Edits to a nanobody modelled against a PknH-like domain

The starting design is a 114-residue nanobody (VHH), modelled on a PknH-like extracellular domain-containing protein from Streptomyces. All structures and binding changes described here are computed, and none is measured. Residues are numbered sequentially along each chain, without an antibody numbering scheme.

Target: MRWRPISDPVTQPLDQDFGLNECVSVPGALVWQQQGFISARQTPAVQDTLSFPDEASARAAYRGVVDAMKGCAVKSRALQKQYGLLQDAEVRRTADISDTANGSAWMRSWNGVQGFSAPGDQTNHVYAVRHGRVLALLHFDEWAAKAAPSYDLRGDAAVLRTLGAQLAG

Starting design: QVQLVETGGGLVQPGGSLRLSCTASGFIFLFFNTTWYRQAPGKQRELVAVIYPGSSLANYTDSVRGRFTISRDNTKNMVYLQMNSLKPEDTAVYYCNVGNLGSWGQGTQVTVSS

Structure prediction before any mutation:
Amino acid sequence: MRWRPISDPVTQPLDQDFGLNECVSVPGALVWQQQGFISARQTPAVQDTLSFPDEASARAAYRGVVDAMKGCAVKSRALQKQYGLLQDAEVRRTADISDTANGSAWMRSWNGVQGFSAPGDQTNHVYAVRHGRVLALLHFDEWAAKAAPSYDLRGDAAVLRTLGAQLAG
Amino acid sequence: QVQLVETGGGLVQPGGSLRLSCTASGFIFLFFNTTWYRQAPGKQRELVAVIYPGSSLANYTDSVRGRFTISRDNTKNMVYLQMNSLKPEDTAVYYCNVGNLGSWGQGTQVTVSS
């Protein structure tokens, strides 16, 4: 794995909706656990793990994430318009699983701010996995770098299975 | 309206200190990691520091570790970068970034020169 944890996970009660991004709000979680990661290339990643009152609530939350991500490109482009940026945001579902856990992966993409940001694509990667009463959300950004390969999306299903195994115990 | 604004840059002598602030209006970023990046003329953008909201722990690139401190105030939607023992190599435009939103401010210039 290219990422290492910066600490043990931190757990706290949650008394409000969890906000993943401009597209997705997750209601109904009682507990929020977070673990931060850093890669050898200095890319930070975050895993947020949400615990729900029951499995039905977690299933509804997972479905809500999948549904919200379907409209996410439109919402992201609207946010770009609000800031006067090029409206080029795209969202692609890159993997899904349903055999041992429910899981989905997405890549979001856009260019940086025109005129002074580093050139090249910027991507945001999101993984959502539900097992039992728990929903895990792993997410990070990548930038195209001249000397480095792009993030390999072919591994996305394996990431979902790894997260599912971690949640199963 | 959501807007990221960096402030606190300026001209300082080697060995001096500056404190940068990143504020967001119209948005609460309680759940998001927040990062400081910098870009010097003719160079690629590089990570300086990241703070993880759940743990309040931070990570730093090696060239600033021990000299810079990132911190956040969730009640004010502010993230800070305290820069001590500044060197000419720290000269750059400094940007804050909220990763999950893909949002950048316009940056604040830091110039370290005698």

The nanobody's CDR1 lies against the target loop around Q16, and CDR2 covers target strand residues including Q34, G36 and V46. CDR3 reaches target L20, R108 and H139, while framework residues Y37 and W104 rest on target W143. Each variant is compared with the working design, the best one up to that point.

1. F31H and N33V alter CDR1, where F31 packs against target L14, Q16 to G19 and W32, and N33 against target V46. Predicted binding is greatly reduced. The model finds no reliable placement for this variant. Histidine may be too polar to replace the phenyl ring, although N33V could also contribute.

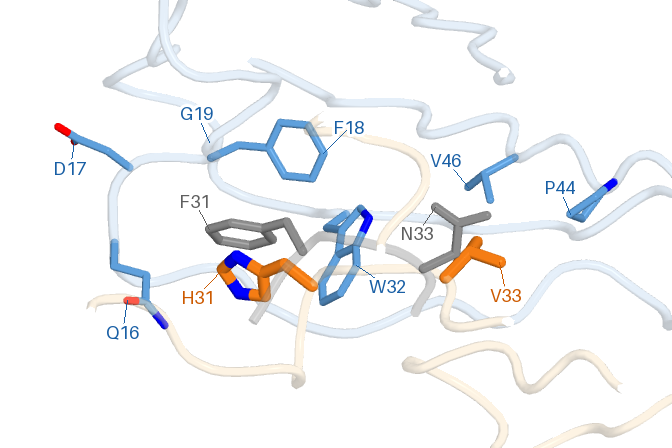
F31H and N33V near target F18, W32 and V46, with old side chains gray, new ones orange and target residues blue. Here and below, any dashes link polar atoms that lie close in one sampled model; the text follows the consensus of the predictions, so the two can differ.

2. G99K and N100H alter CDR3. G99 grazes target N124 and D141, while N100 hydrogen-bonds to target L20, R108 and H139. The model flags a large affinity loss and cannot dock the variant with confidence. Both residues grow, which may crowd the loop's approach.

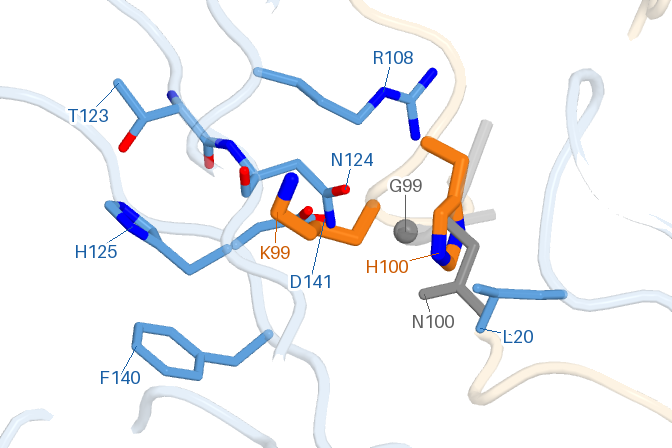
N100H and G99K, overlaid on the earlier pose, near target R108, N124 and D141.

3. F32T, N33R and G54Y replace residues that touch, respectively, target G19 to N21, V46 and Q34, the last through a backbone hydrogen bond. With these edits, predicted affinity falls sharply, and the binding position becomes uncertain. A lost ring, a charge beside valine and added bulk at 54 are all plausible causes.

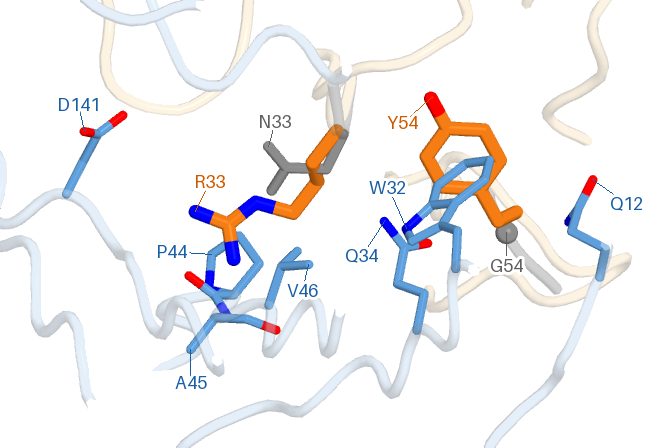
G54Y and N33R, overlaid on the earlier pose, near target W32, Q34 and V46.

4. P53Q and G54Y change neighbouring CDR2 residues that both contact target Q34. This variant is predicted to bind far less tightly than the working design, with no dependable pose. Tyrosine may not fit at 54, and removing proline may loosen the turn.

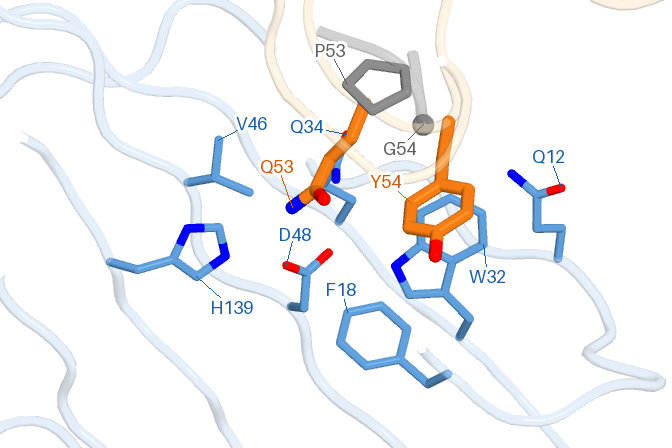
G54Y and P53Q, overlaid on the earlier pose, near target Q12, W32 and Q34.

5. L30N and A58T act at the interface margin: L30 brushes target Q16 and W32, and A58 has no persistent contact. Given these edits, the model expects improved binding, and both are carried forward. N30 touches as lightly as leucine did, and T58 just reaches target I6. Elsewhere, binder S55 and N100 gain hydrogen bonds to target Q34 and N124. The edited residues' own contacts do not explain the gain.

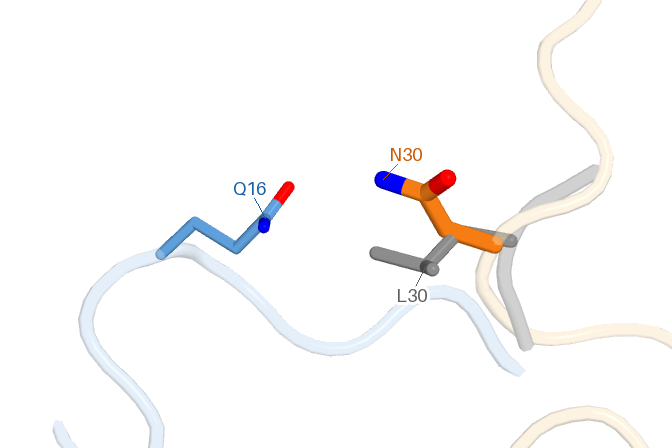
L30N beside target Q16.

6. F32P and N33F replace a ring lying on target G19 and N21 and an amide lying on target V46. The pair is a predicted setback. F33 reaches target G36 as well as V46, but P32 loses steady contact, the binder shifts, and its V2 loses a hydrogen bond to target Y83. Proline may distort CDR1 enough to outweigh the added packing.

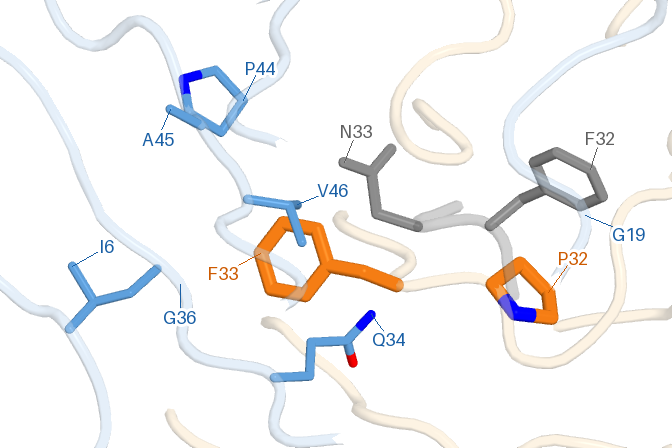
N33F and F32P near target G19, G36 and V46.

7. N30L, F31I and L57G affect a light contact with target Q16 and W32, the ring beside target F18, and packing on target I6 and S7. Computed binding is much reduced, and no convincing complex emerges. The starting design docks with leucine at 30, so suspicion falls mainly on the lost packing at 31 and 57.

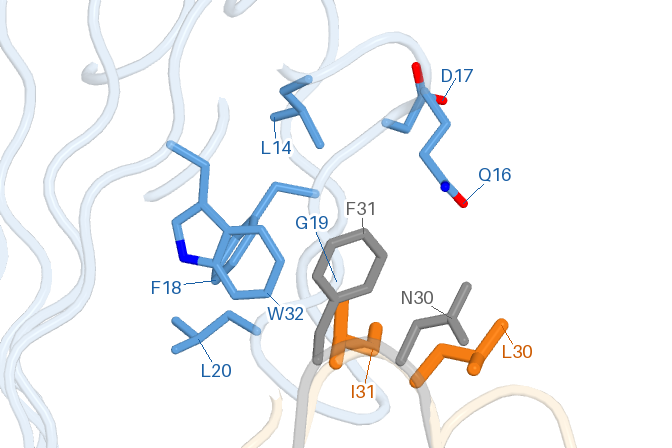
F31I and N30L, overlaid on the earlier pose, near target Q16, F18 and W32.

8. Y52E and N100T change CDR2 and CDR3. Y52 packs on target I6, G36, P44 and V46 and hydrogen-bonds to the target F37 backbone; N100 bonds to target L20, R108, N124, H139 and D141. The model flags a large affinity loss and settles on no clear pose. Glutamate probably suits the largely nonpolar site around 52 poorly, though threonine's share is unknown.

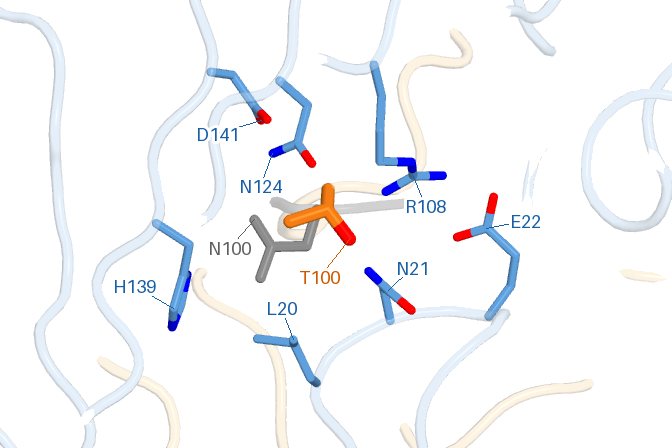
N100T, overlaid on the earlier pose, near target R108, N124 and D141.

9. N30R and G54A replace an asparagine skimming target Q16 and W32 and a glycine whose backbone bonds to target Q12 and Q34. With these edits, predicted affinity rises, and both enter the working design. R30 hydrogen-bonds to target Q12 and Q16. A54 keeps the Q34 bond and packs on target V10, W32 and Q34, while binder S55 loses its V10 and Q34 contacts. Arginine's reach and a methyl filling a small gap could both help.

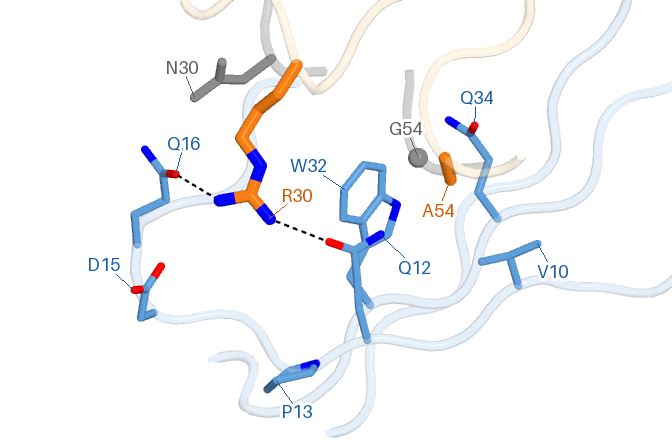
G54A and N30R near target V10, Q12, Q16, W32 and Q34.

10. Y52F removes the hydroxyl from the ring that bonds to target F37, and N100G removes a side chain lying by target L20, N124 and H139. The variant is predicted to bind less tightly than the working design. F52 retains its packing but loses the F37 bond. G100 keeps only backbone bonds to target R108 and D141, and binder G102 loses its pairing with target V113. Either edit's lost hydrogen bonding could be responsible.

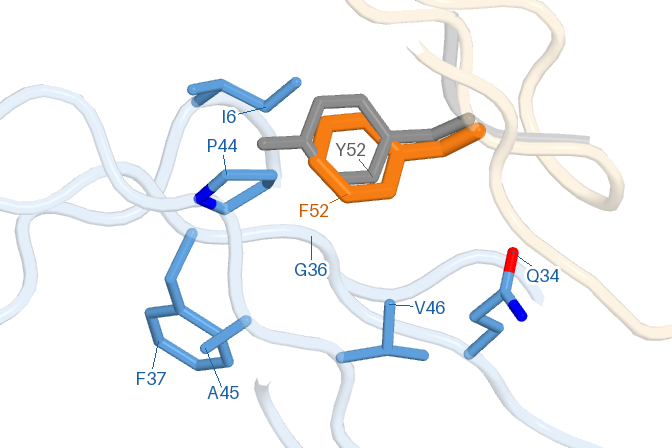
Y52F near target I6, F37, P44 and V46.

11. N33Y, L57A and N100G change residues touching target V46, target I6 and S7, and the target's polar patch around N124, respectively. Given these edits, the model expects improved binding, and all are carried forward. Y33 spans target P44 and V46, A57 still meets target I6, and G100 preserves the backbone bonds. Binder Y52 gains packing and a hydrogen bond at target A45. Fuller aromatic coverage of this strand may account for the gain. Glycine is evidently tolerated at 100 here, which points tentatively to Y52F as the cost in variant 10.

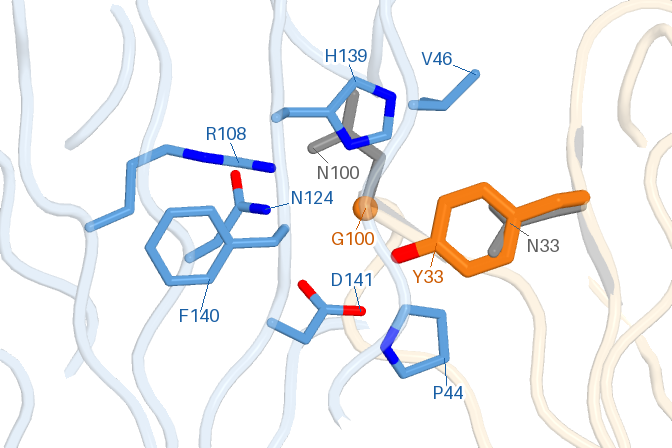
N100G and N33Y near target P44, V46, R108 and D141.

12. Y52R and S103D introduce charges. Y52 lies among target I6, G36, A45 and V46, bonding to the F37 and A45 backbone, and S103 packs and bonds at target Q114. The result is a major predicted setback, with no trustworthy pose. Arginine probably cannot reproduce tyrosine's flat packing, and aspartate may sit poorly beside a backbone carbonyl.

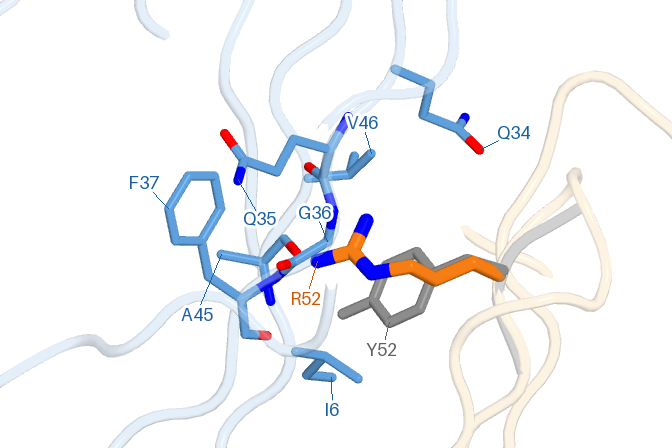
Y52R, overlaid on the earlier pose, near target I6, F37, A45 and V46.

13. P53R and G99F enlarge a proline resting on target Q34 and a glycine just touching target H139 and D141. Predicted binding is greatly reduced. R53 meets target W32, and F99 packs on target P44 to V46, H139 and D141. However, the binder moves, and its R30 loses the bond to target Q12. The new bulk may make its contacts by displacing the rest of the interface.

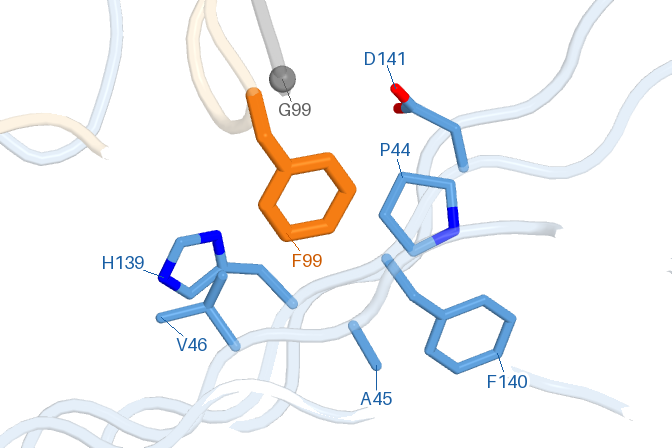
G99F near target P44, V46, H139 and D141.

14. F32I, G99H and L101I replace residues that contact target L20, target H139 and D141 (lightly), and target N21 and Q114, respectively. The model flags an affinity loss. I101 keeps leucine's contacts and H99 hydrogen-bonds to target H139 and D141, but I32 only grazes target G19 and L20, and binder A57 leaves target I6. Weaker packing at 32 or crowding at 99 may outweigh the new bonds.

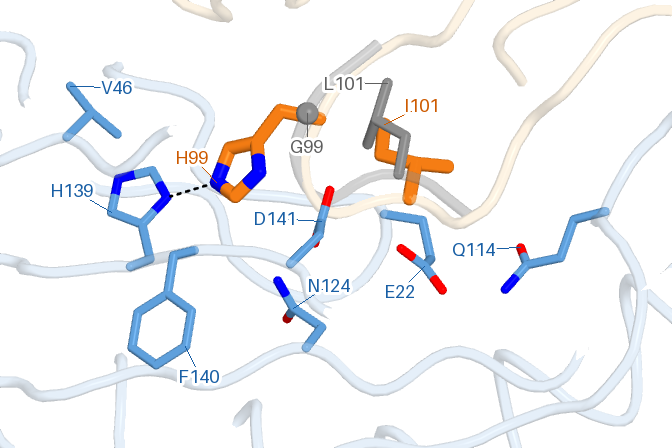
G99H and L101I near target Q114, H139 and D141.

15. Y52E, S55L and G99L replace the ring bonded to target F37 and A45, a serine brushing target S7 and V10, and the glycine near target H139. With these edits, computed affinity falls steeply. E52 only hydrogen-bonds to target S7, and L55 has no lasting contact. L99 packs on target P44, V46 and H139, while binder Y33 loses P44. Emptying the tyrosine site is a likely cost, and L99 may compete with Y33 for space.

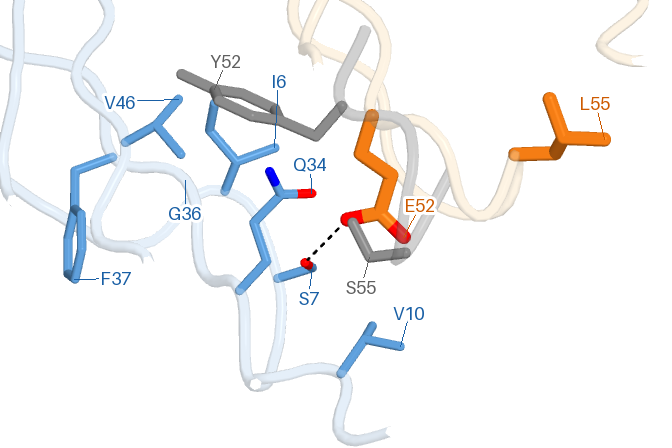
Y52E and S55L near target S7, V10, F37 and V46.

16. F31Y, G100D and L101P alter the ring on target L14, F18 and W32, the backbone bonded to target R108 and D141, and the leucine contacting target N21 and Q114. This variant is predicted to bind far less tightly than the working design. Y31 retains most packing and adds bonds to target Q16 and D17. D100 bonds to target H139 and P101 touches target E22, but their former backbone bonds disappear. CDR3 is the likelier cause, since proline lacks a backbone NH and aspartate may repel target D141.

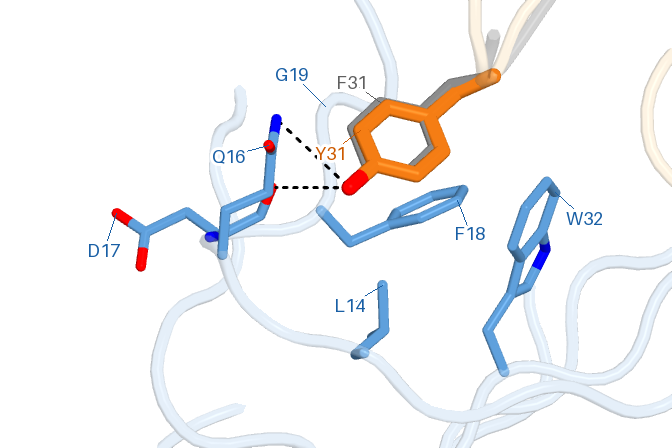
F31Y near target Q16, D17, F18 and W32.

17. A54E and G99L enlarge the alanine against target V10, W32 and Q34 and the glycine beside target H139 and D141. Given these edits, the model expects greatly diminished binding. E54 bonds to target Q12 but loses Q34, and L99 packs on target D141. Binder Y52 loses its packing on target A45 and V46, suggesting that the added volume unseats CDR2.

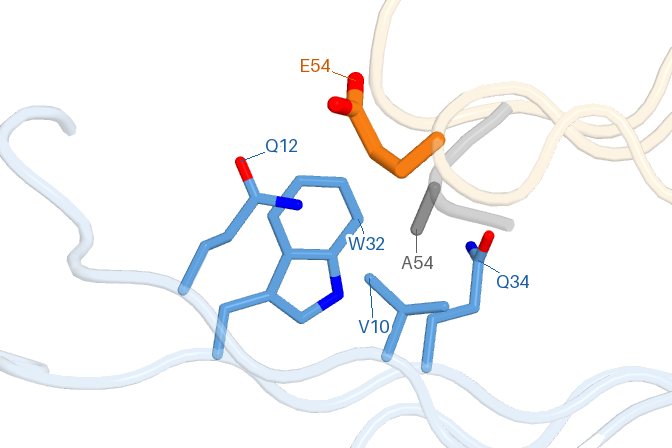
A54E near target V10, Q12, W32 and Q34.

18. F31I and G100N change the ring covering target L14, Q16 to F18 and W32, and the glycine bonded to target R108 and D141. The pair is a predicted setback. N100 recovers its bonds to target L20 and N124. I31 gains a backbone bond to target Q34 but packs only on F18 and W32. Earlier working designs accommodate N100, so the loss of the broad ring is the likelier explanation.

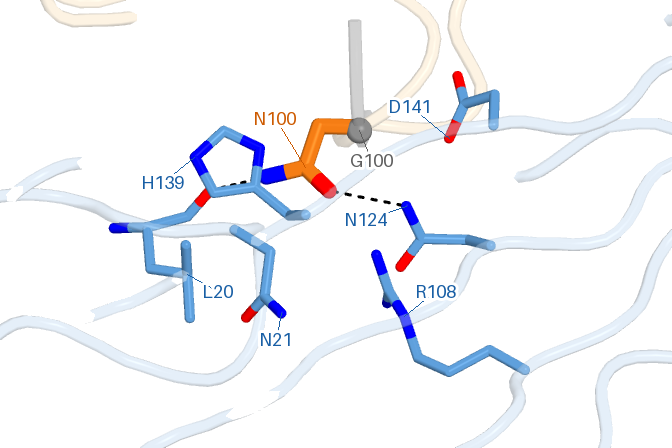
G100N near target L20, R108, N124 and D141.

The best design overall is variant 11, which is predicted to bind far better than the starting design and has a confidently modelled interface. Relative to the start, it carries L30R, N33Y, G54A, L57A, A58T and N100G. These edits arrive in groups, so none can be credited alone.

Final design: QVQLVETGGGLVQPGGSLRLSCTASGFIFRFFYTTWYRQAPGKQRELVAVIYPASSATNYTDSVRGRFTISRDNTKNMVYLQMNSLKPEDTAVYYCNVGGLGSWGQGTQVTVSS

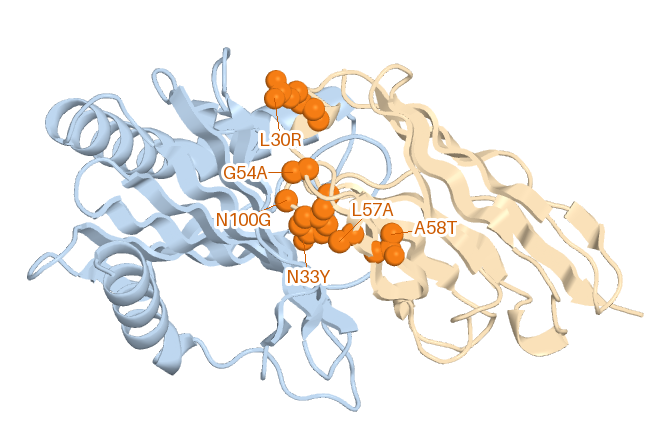
The whole final complex, with the target pale blue, the binder pale orange and side chains that differ from the start as orange spheres.

For this target, the predictions favor aromatic side chains at binder positions 31 to 33 and 52. F31 covers target L14, F18 and W32, F32 rests on target L20, and Y33 spans target P44 and V46. Y52 combines packing with hydrogen bonds to the backbone of target F37 and A45. At the polar edge, a long, positive residue suits position 30, where arginine bonds to target Q12 and Q16 and forms a salt bridge with target D15.

The predictions also favor compact residues where the binder backbone comes close: proline at 53, alanine at 54 and glycine at 99, with glycine or asparagine accommodated at 100. Binder residues 100 to 104 make backbone hydrogen bonds to target R108, D141, V113, Q114 and F116, and framework Y37 and W104 cover target W143. The changes to avoid, each seen only alongside other edits, are charge at 52, bulk at 54, any side chain at 99, loss of the rings at 31 or 32, and proline at 101. Extra local contacts tend not to help when they come at the expense of this arrangement.